# Nanobody variants against an actinomycete YCII-related domain-containing protein

Target sequence: MYLVQLSFLPSVEGREFPGDVREMLYSSARAEDGLEHVSVSEKPGADPVIGLFLLSPDLAGAERTAALLWGRAAERHPELADHQLFRAEVPLIDDGGDWPGEGV

Starting nanobody: QVQLVESGGGVVQPGRSLRLSCAASGFIDNIILMGWYRQAPGKQRELVASIFVSTGKANYADSVKGRFTISRDNSKNTMYLQMNSLKPEDTAVYYCATISKDRDGSGFSLKWGQGTQVTVSS

Predicted complex (target, then binder):
């Protein structure tokens, strides 16, 4: 299971994401994408960060699948096409201190 | 922040069972996923099992399917890992982990517990 974060370039004129963006992503997913869950993290007056939870054999595959899923959703739903994807990344872990992969 | 406390590790013989517990406290309302990772000496940390808070849907590593069961007690914000038919290759430090939405809307955070040792040997 990988979490891939979608981040976006700033919207012209402060356009908000549709309230049903989760449903748009679910409906655009293919079975082979391994999409298990969509979560949206928001700030007032800014574009959200979207979290995609993907079953994938590796990190690079998860990031590629996430970007392609967004592309399909934006193609199917014109209201998403106004939001330019900046990154689709598995985030580095920062728990206010440690990522325990080295020296735990 | 979320604080995680693991318990239930120990030394057992092959074929025996253990039950791990993870109690979550602090800012727990934003937890999306809870899970168990393990790290054997000289190996990378690997995901063993995970459970979505909202749906209760679980996922397992192939190496533990049919032997391990993840569950939650919502009333206590406690996650469990029932480990049956333990094998020497299950020997590792087991870490509780959570993925949460950041309260400020900036993204998502992964948090780890301190770990509990599980040793399976004759």
């Amino acid at each position: 299971m990988y979490l891939v974060q979608l981040s976006f370039l700033p919207s012209v004129e402060g356009r908000e994401f549709p309230g049903d963006v989760r449903e748009m992503l679910y409906s655009s997913a293919r079975a082979e994408d391994g999409l298990e869950h969509v979560s949206v993290s928001e700030k007032p007056g800014a574009d959200p960060v979207i979290g995609l939870f993907l079953l994938s054999p590796d990190l690079a595959g998860a990031e590629r699948t996430a970007a392609l899923l967004w592309g399909r959703a934006a193609e199917r739903h014109p209201e998403l096409a106004d939001h330019q994807l900046f990154r689709a990344e598995v985030p580095l872990i920062d728990d206010g201190g440690d990522w325990p992969g080295e020296g735990v | 922040q979320v604080q995680l406390v693991e318990s239930g590790g120990g030394v057992v013989q092959p074929g025996r069972s253990l039950r791990l517990s993870c109690a979550a406290s602090g800012f727990i309302d934003n937890i999306i996923l809870m899970g168990w990772y393990r790290q054997a000496p000289g190996k990378q940390r690997e995901l063993v099992a995970s459970i979505f808070v909202s749906t209760g849907k679980a996922n397992y590593a192939d190496s533990v399917k049919g032997r391990f069961t993840i569950s939650r007690d919502n009333s206590k914000n406690t996650m469990y890992l029932q480990m049956n038919s333990l094998k020497p290759e299950d020997t590792a430090v087991y870490y509780c982990a959570t993925i949460s939405k950041d309260r400020d809307g900036s993204g998502f955070s992964l948090k780890w517990g301190q770990g509990t040792q599980v040793t399976v040997s004759s």

The site is a set of target strands, with hydrophobic Leu3 and Phe53 alongside polar Glu36, Ser39 and Ser41, plus a loop carrying Trp99. The nanobody meets it with all three CDRs and part of its framework. Numbering is sequential along each chain. All structures and binding effects here are computed rather than measured. Each candidate is built from and compared with the reference, the best design so far.

## I32V and S106N

Binder Ile32 in CDR1 rests on target Phe53, while Ser106 in CDR3 only grazes target Ser41 and Val49. Predicted engagement intensifies, and this candidate becomes the reference. Val32 keeps its partner and adds target Ser39. Asn106 hydrogen-bonds to target Ser41 and the backbone of Lys43, Ala46 and Asp47. An amide suits exposed backbone, though either change could explain the gain.

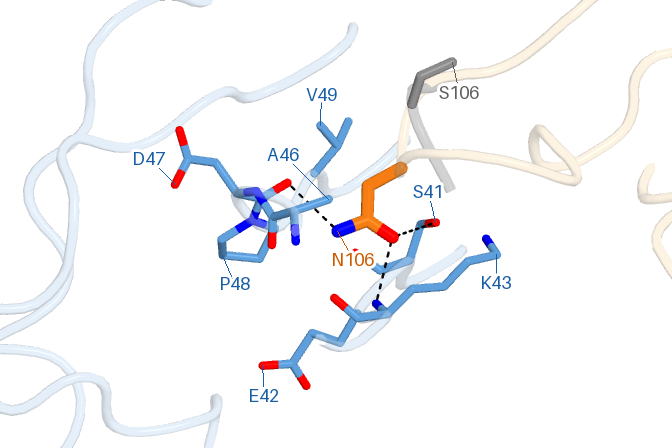
S106N, with the old side chain gray, the new one orange and target residues, including Ser41, Lys43 and Asp47, blue. Throughout, dashed lines are the polar contacts of just the one model drawn; the text goes by what most predictions agree on, which may be fewer bonds.

## N106S and F108L

Binder Asn106 holds that polar network, and Phe108 in CDR3 covers target Leu3, Gln5, Ser39, Val49 and Gly51. With these changes, the binder is expected to grip far more loosely than the reference. No reliable pose emerges. The start tolerates serine, so losing the broad aromatic ring is the likelier cause.

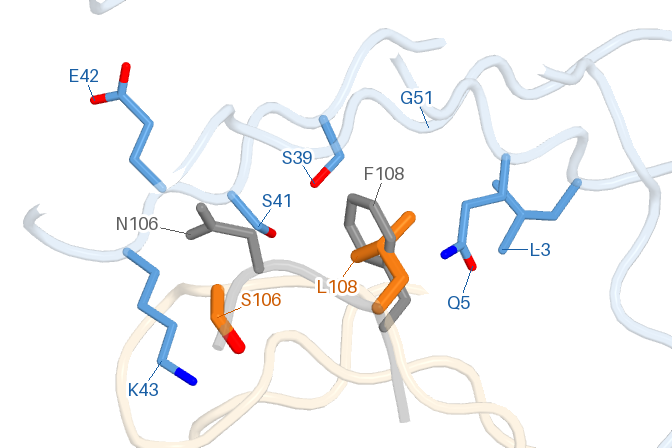
F108L and N106S near target Leu3, Gln5 and Ser41.

## F52M and N106G

Binder Phe52 in CDR2 lies against target Met1, Glu36, His37 and Phe53, while Asn106 bonds to target Ser41. Predicted recognition is far poorer, with no dependable pose. Both replacements add flexibility, which may loosen two patches at once.

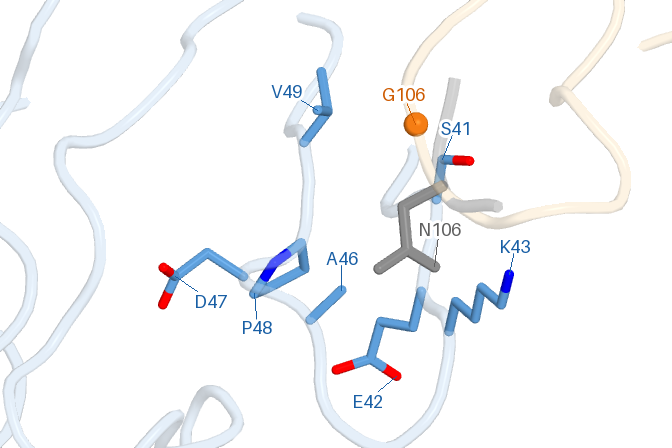
N106G beside target Ser41, Lys43 and Asp47.

## F52Y and D102E

Binder Phe52 adjoins target His37, and Asp102 in CDR3 makes a backbone hydrogen bond to target Lys43. The target is predicted to find this candidate a much looser partner. The added hydroxyl may fit poorly, but no trustworthy structure supports an explanation.

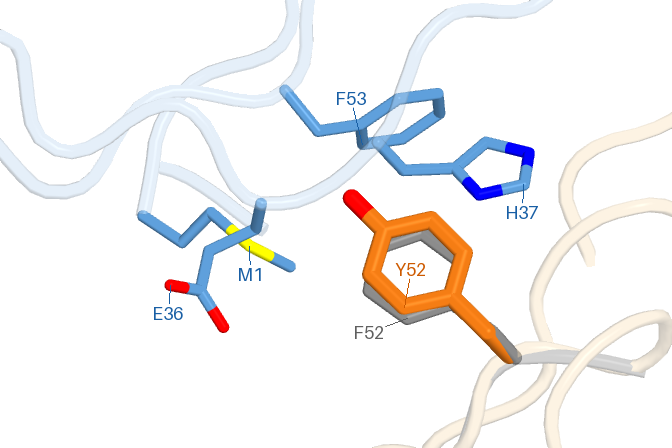
F52Y overlaid on the reference pose, near target Met1, His37 and Phe53.

## F52L and K101G

Binder Phe52 touches target Phe53, and Lys101 in CDR3 bonds to the backbone of target Val40. The modelled association is far weaker, and its geometry is uncertain. Leucine lacks the flat ring and glycine has no side chain to donate a hydrogen bond, so both could contribute.

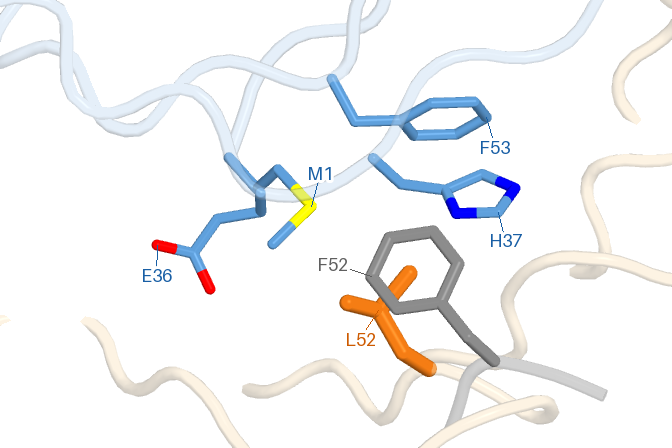
F52L among target Met1, Glu36, His37 and Phe53.

## F52I, I99L, N106H and F108E

Binder Ile99 in CDR3 contacts target Phe53, Trp99 and Val104, while Phe52, Asn106 and Phe108 cover the target's strands. Predicted binding trails the reference badly, leaving no credible pose. Putting a carboxylate in Phe108's largely nonpolar seat is one plausible cost.

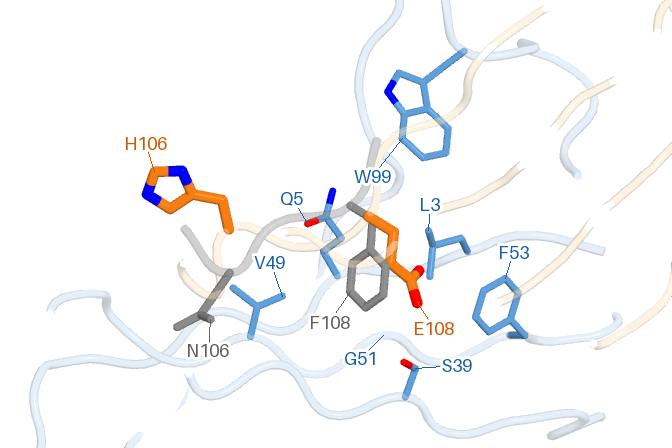
F108E and N106H overlaid on the reference pose, near target Leu3, Gln5 and Val49.

## G105L and F108P

Binder Gly105 in CDR3 makes a backbone bond to target Lys43, and Phe108 lies over target Gly51. Computed engagement wanes sharply, and the binder finds no settled position. Besides removing the ring, these changes may distort CDR3 by restricting its backbone.

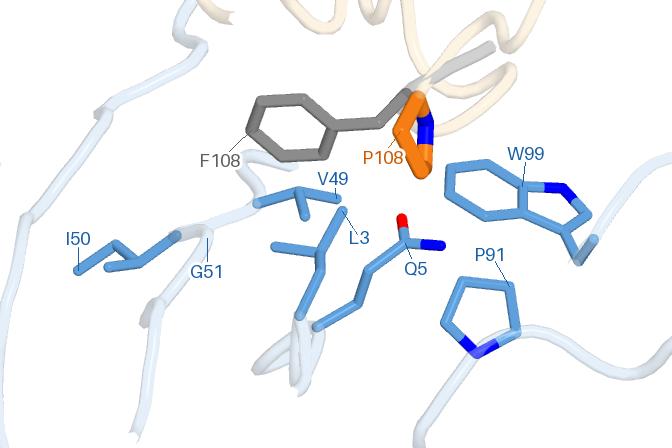
F108P overlaid on the reference pose, near target Leu3, Val49 and Gly51.

## F52Q and K101S

Binder Phe52 meets target Met1 and Phe53, and Lys101 reaches target Val40. The expected grip is far looser, with the pose unresolved. Glutamine may be too polar for its patch, and serine too short to reach the strand.

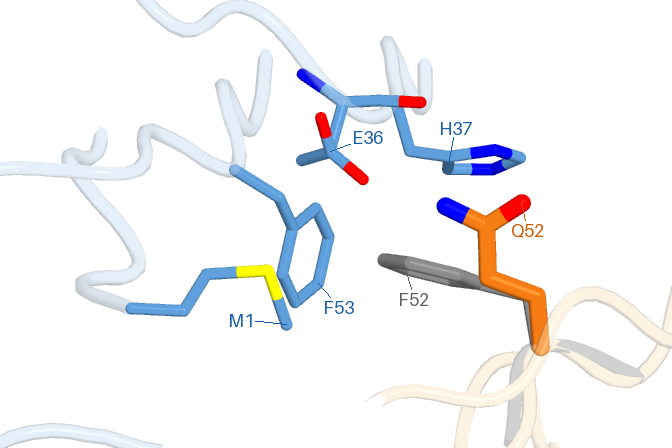
F52Q overlaid on the reference pose, near target Met1, His37 and Phe53.

## F52L, N59E, K101V and N106Y

Binder Asn59 in CDR2 brushes target Met1, Glu36 and Leu55, while Phe52, Lys101 and Asn106 engage target His37, Val40 and Ser41, respectively. Modelled recognition is much poorer, without a convincing complex. Lost hydrogen bonds, the missing ring or repulsion from target Glu36 could each matter.

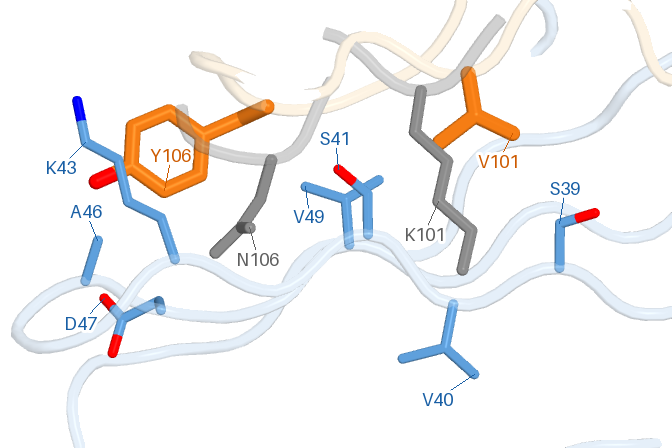
N106Y and K101V near target Val40, Ser41 and Lys43.

## F52N, K57N, K101V and N106I

Binder Lys57 in CDR2 forms a salt bridge with target Glu36, which Phe52 also touches; Lys101 and Asn106 supply hydrogen bonds. The target should, by prediction, find a far looser partner. No pose is dependable, and too many interactions change to single one out.

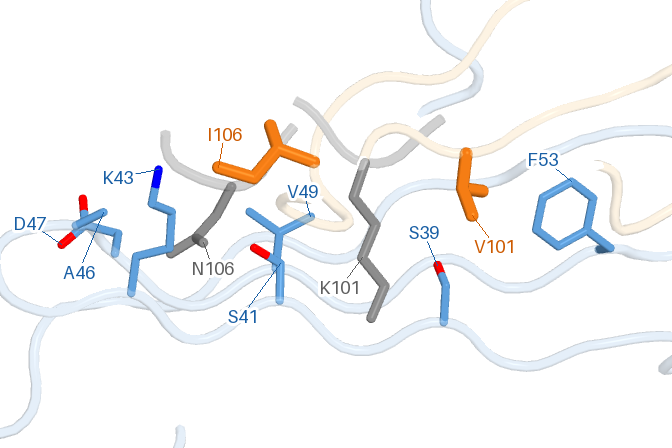
N106I and K101V near target Val40, Ser41 and Asp47.

## L33Y, D102E, G105Y and L110Y

Binder Leu33 in CDR1 touches target Met1, Phe53 and Val104. In CDR3, Asp102 and Gly105 bond to target Lys43, and Leu110 leans on target Asp98 and Trp99. The predicted association is weaker.

Both backbone bonds survive, and Tyr110 gains a hydrogen bond to the backbone of target Leu3. However, binder positions 33, 47 and 99 all lose target Val104, and that lost hydrophobic packing may outweigh the gain.

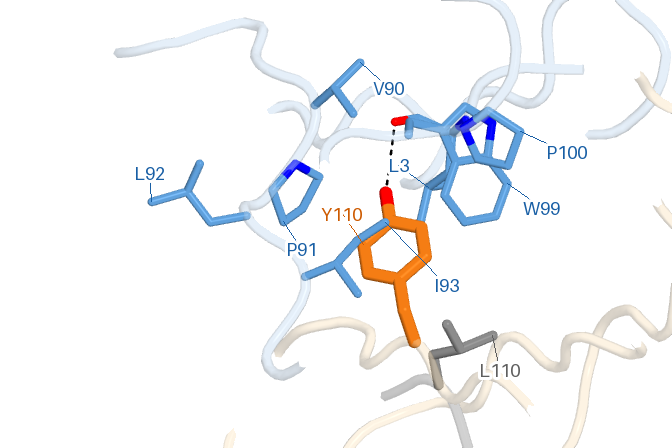
L110Y among target Leu3, Pro91, Ile93 and Trp99.

## V32W and N59I

Binder Val32 sits against target Ser39 and Phe53, while Asn59 skims target Glu36. Computed binding falls far behind the reference, with no clear placement. Tryptophan may be too bulky for valine's space, though its effect is not isolated.

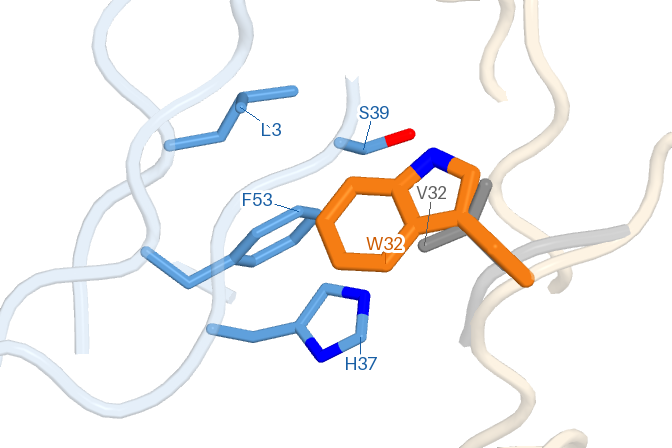
V32W overlaid on the reference pose, near target His37, Ser39 and Phe53.

## K57H and I99M

Binder Lys57 pairs with target Glu36, and Ile99 nestles against target Phe53 and Trp99. Predicted engagement drops steeply, and the pose is uncertain. Short, mostly neutral histidine probably replaces the salt bridge poorly, and flexible methionine may fit less snugly.

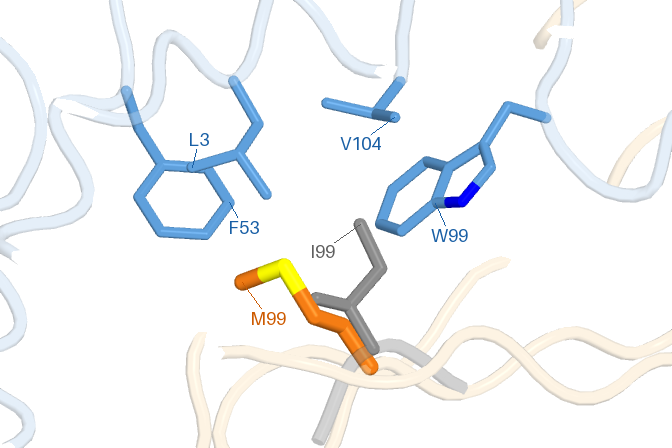
I99M overlaid on the reference pose, near target Phe53, Trp99 and Val104.

## F52L, K57I, K101E and F108Y

Binder Phe52 and Lys57 meet target Glu36, Lys101 bonds to target Val40, and Phe108 covers target Leu3. The modelled grip is much looser, with no reliable contacts to inspect. Altering both rings while removing two positive charges leaves several possible causes.

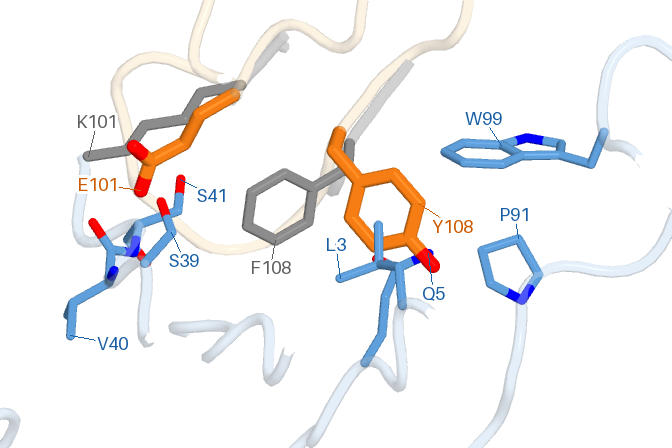
F108Y and K101E overlaid on the reference pose, near target Leu3, Gln5 and Val40.

## S54E, D102R, N106S and L110N

Binder Ser54 in CDR2 scarcely reaches target His37. Asp102 and Asn106 bond to target Lys43, and Leu110 contacts target Asp98 and Trp99. Predicted recognition improves, and all four changes enter the reference.

Glu54 forms a salt bridge with target Arg22, on a helix, and rests against target His37. Asn110 bonds to the backbone of target Asp98 while keeping Trp99. Binder Arg102 and Ser106 make only glancing contact, Lys101 loses its backbone partner, and Leu33 and Ile99 lose target Val104. The new polar pairs plausibly compensate, and the Asn106 network appears dispensable here.

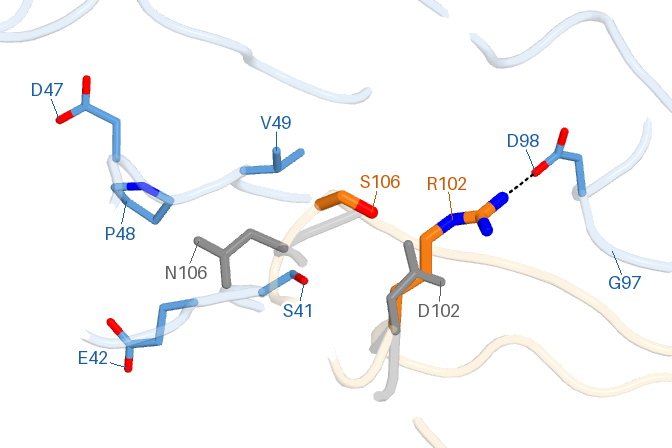
N106S and D102R near target Ser41, Asp47 and Val49.

## F52H and I99Y

Binder Phe52 and Ile99 share target Phe53, and Ile99 also touches target Leu3 and Trp99. The target is expected to find a far looser partner. No firm pose results; histidine's polarity and tyrosine's bulk may both disturb this hydrophobic cluster.

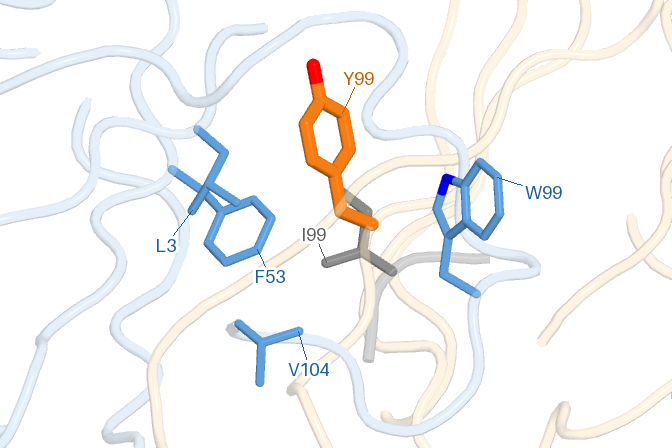
I99Y among target Leu3, Phe53 and Trp99.

## G56D and I99A

Binder Gly56 in CDR2 has no lasting target contact, whereas Ile99 spans target Leu3, Phe53 and Trp99. The computed association is weaker. Ala99 retains only target Phe53, and Asp56 gains no steady partner. Reduced packing is the likely cost, although replacing glycine could also strain CDR2.

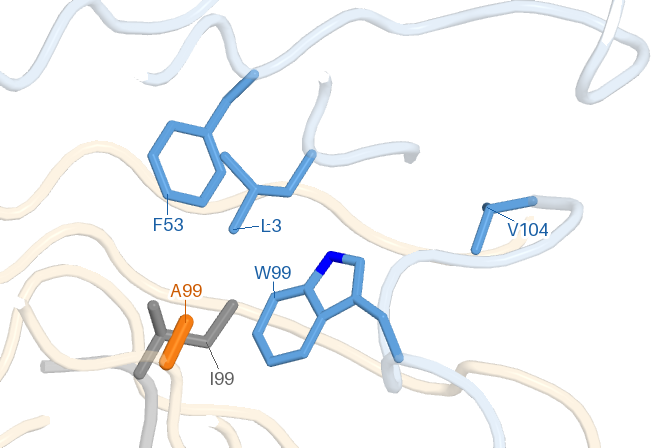
I99A among target Leu3, Phe53 and Trp99.

## F52H and K57P

Binder Phe52 and Lys57 converge on target Glu36, through packing and charge respectively. Predicted binding trails the reference by a wide margin. The pose shifts: His52 loses target Glu36, Pro57 touches it without a salt bridge, and Glu54 leaves target Arg22. New contacts from binder Val2 to target Gly96 and Gly97 apparently cannot offset the disruption of CDR2.

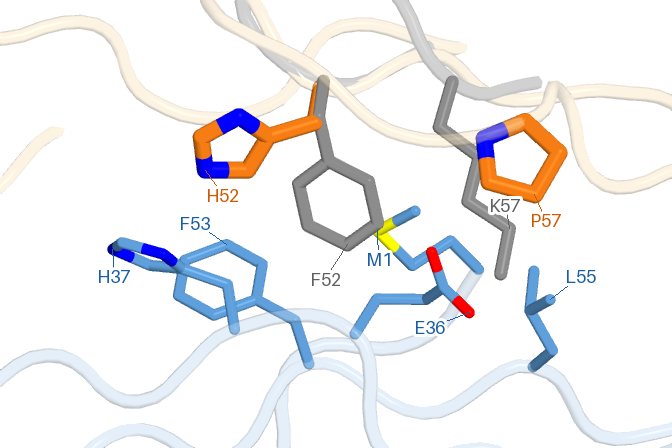
F52H and K57P near target Glu36, His37 and Phe53, with the old binder overlaid on the new pose.

## K101R and N110L

Binder Lys101 now rests on target Ser41, while Asn110 bonds to target Asp98 and touches target Trp99. Modelled engagement intensifies, and both changes are kept. Arg101 hydrogen-bonds to target Ser39 and lies along Val40 and Ser41. Leu110 gives up the hydrogen bond but keeps target Trp99, and binder Leu33 and Ile99 regain target Val104. Arginine's reach and leucine's fit against an indole ring may both help.

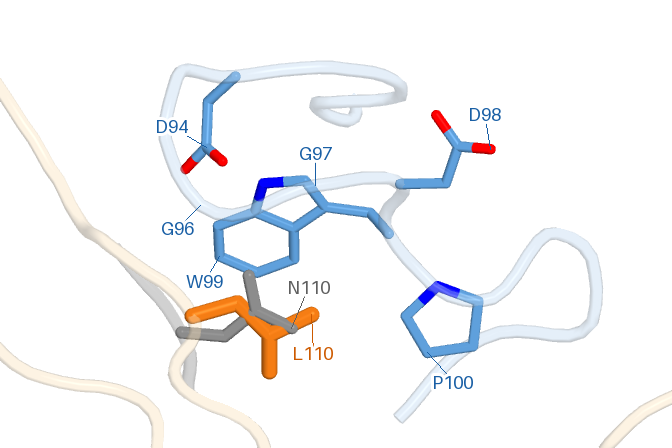
N110L beside target Asp98, Trp99 and Pro100.

## I32V, S54E, K101R and D102R together

The last candidate is the best overall. It carries these four net changes and is predicted to bind far better than the start. In its confidently modelled interface, binder Arg102 also forms a salt bridge with target Asp94.

Final sequence: QVQLVESGGGVVQPGRSLRLSCAASGFIDNIVLMGWYRQAPGKQRELVASIFVETGKANYADSVKGRFTISRDNSKNTMYLQMNSLKPEDTAVYYCATISRRRDGSGFSLKWGQGTQVTVSS

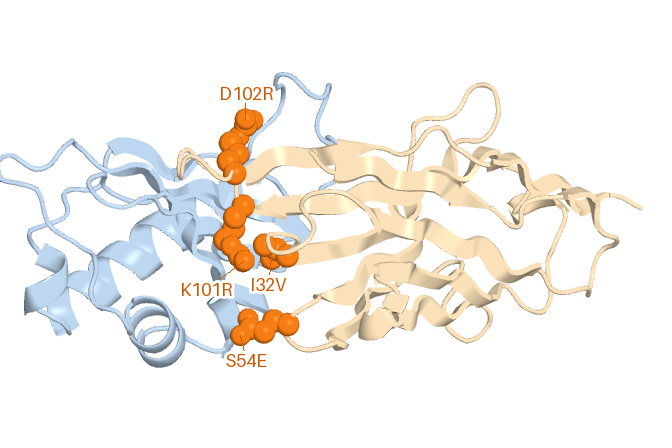
The final complex, with the target pale blue, the binder pale orange and side chains that differ from the start as orange spheres.

## What the target wants

The predictions favor phenylalanine at binder positions 52 and 108, against the target's strands, with Ile99 bridging target Phe53 and Trp99. Every candidate replacing one of these fares worse, although always alongside other changes. Aliphatic binder residues Val32, Leu33 and Leu110 complete the packing.

Around that core, they favor long, charged side chains: binder Glu54 for target Arg22, Lys57 for target Glu36, Arg102 for target Asp94, and Arg101 as a hydrogen-bond donor to target Ser39. Binder position 106 can be serine or asparagine. They argue against even conservative replacement of either phenylalanine, resizing position 99, removing the charge at 57, or placing bulky aromatics at 32 and 33.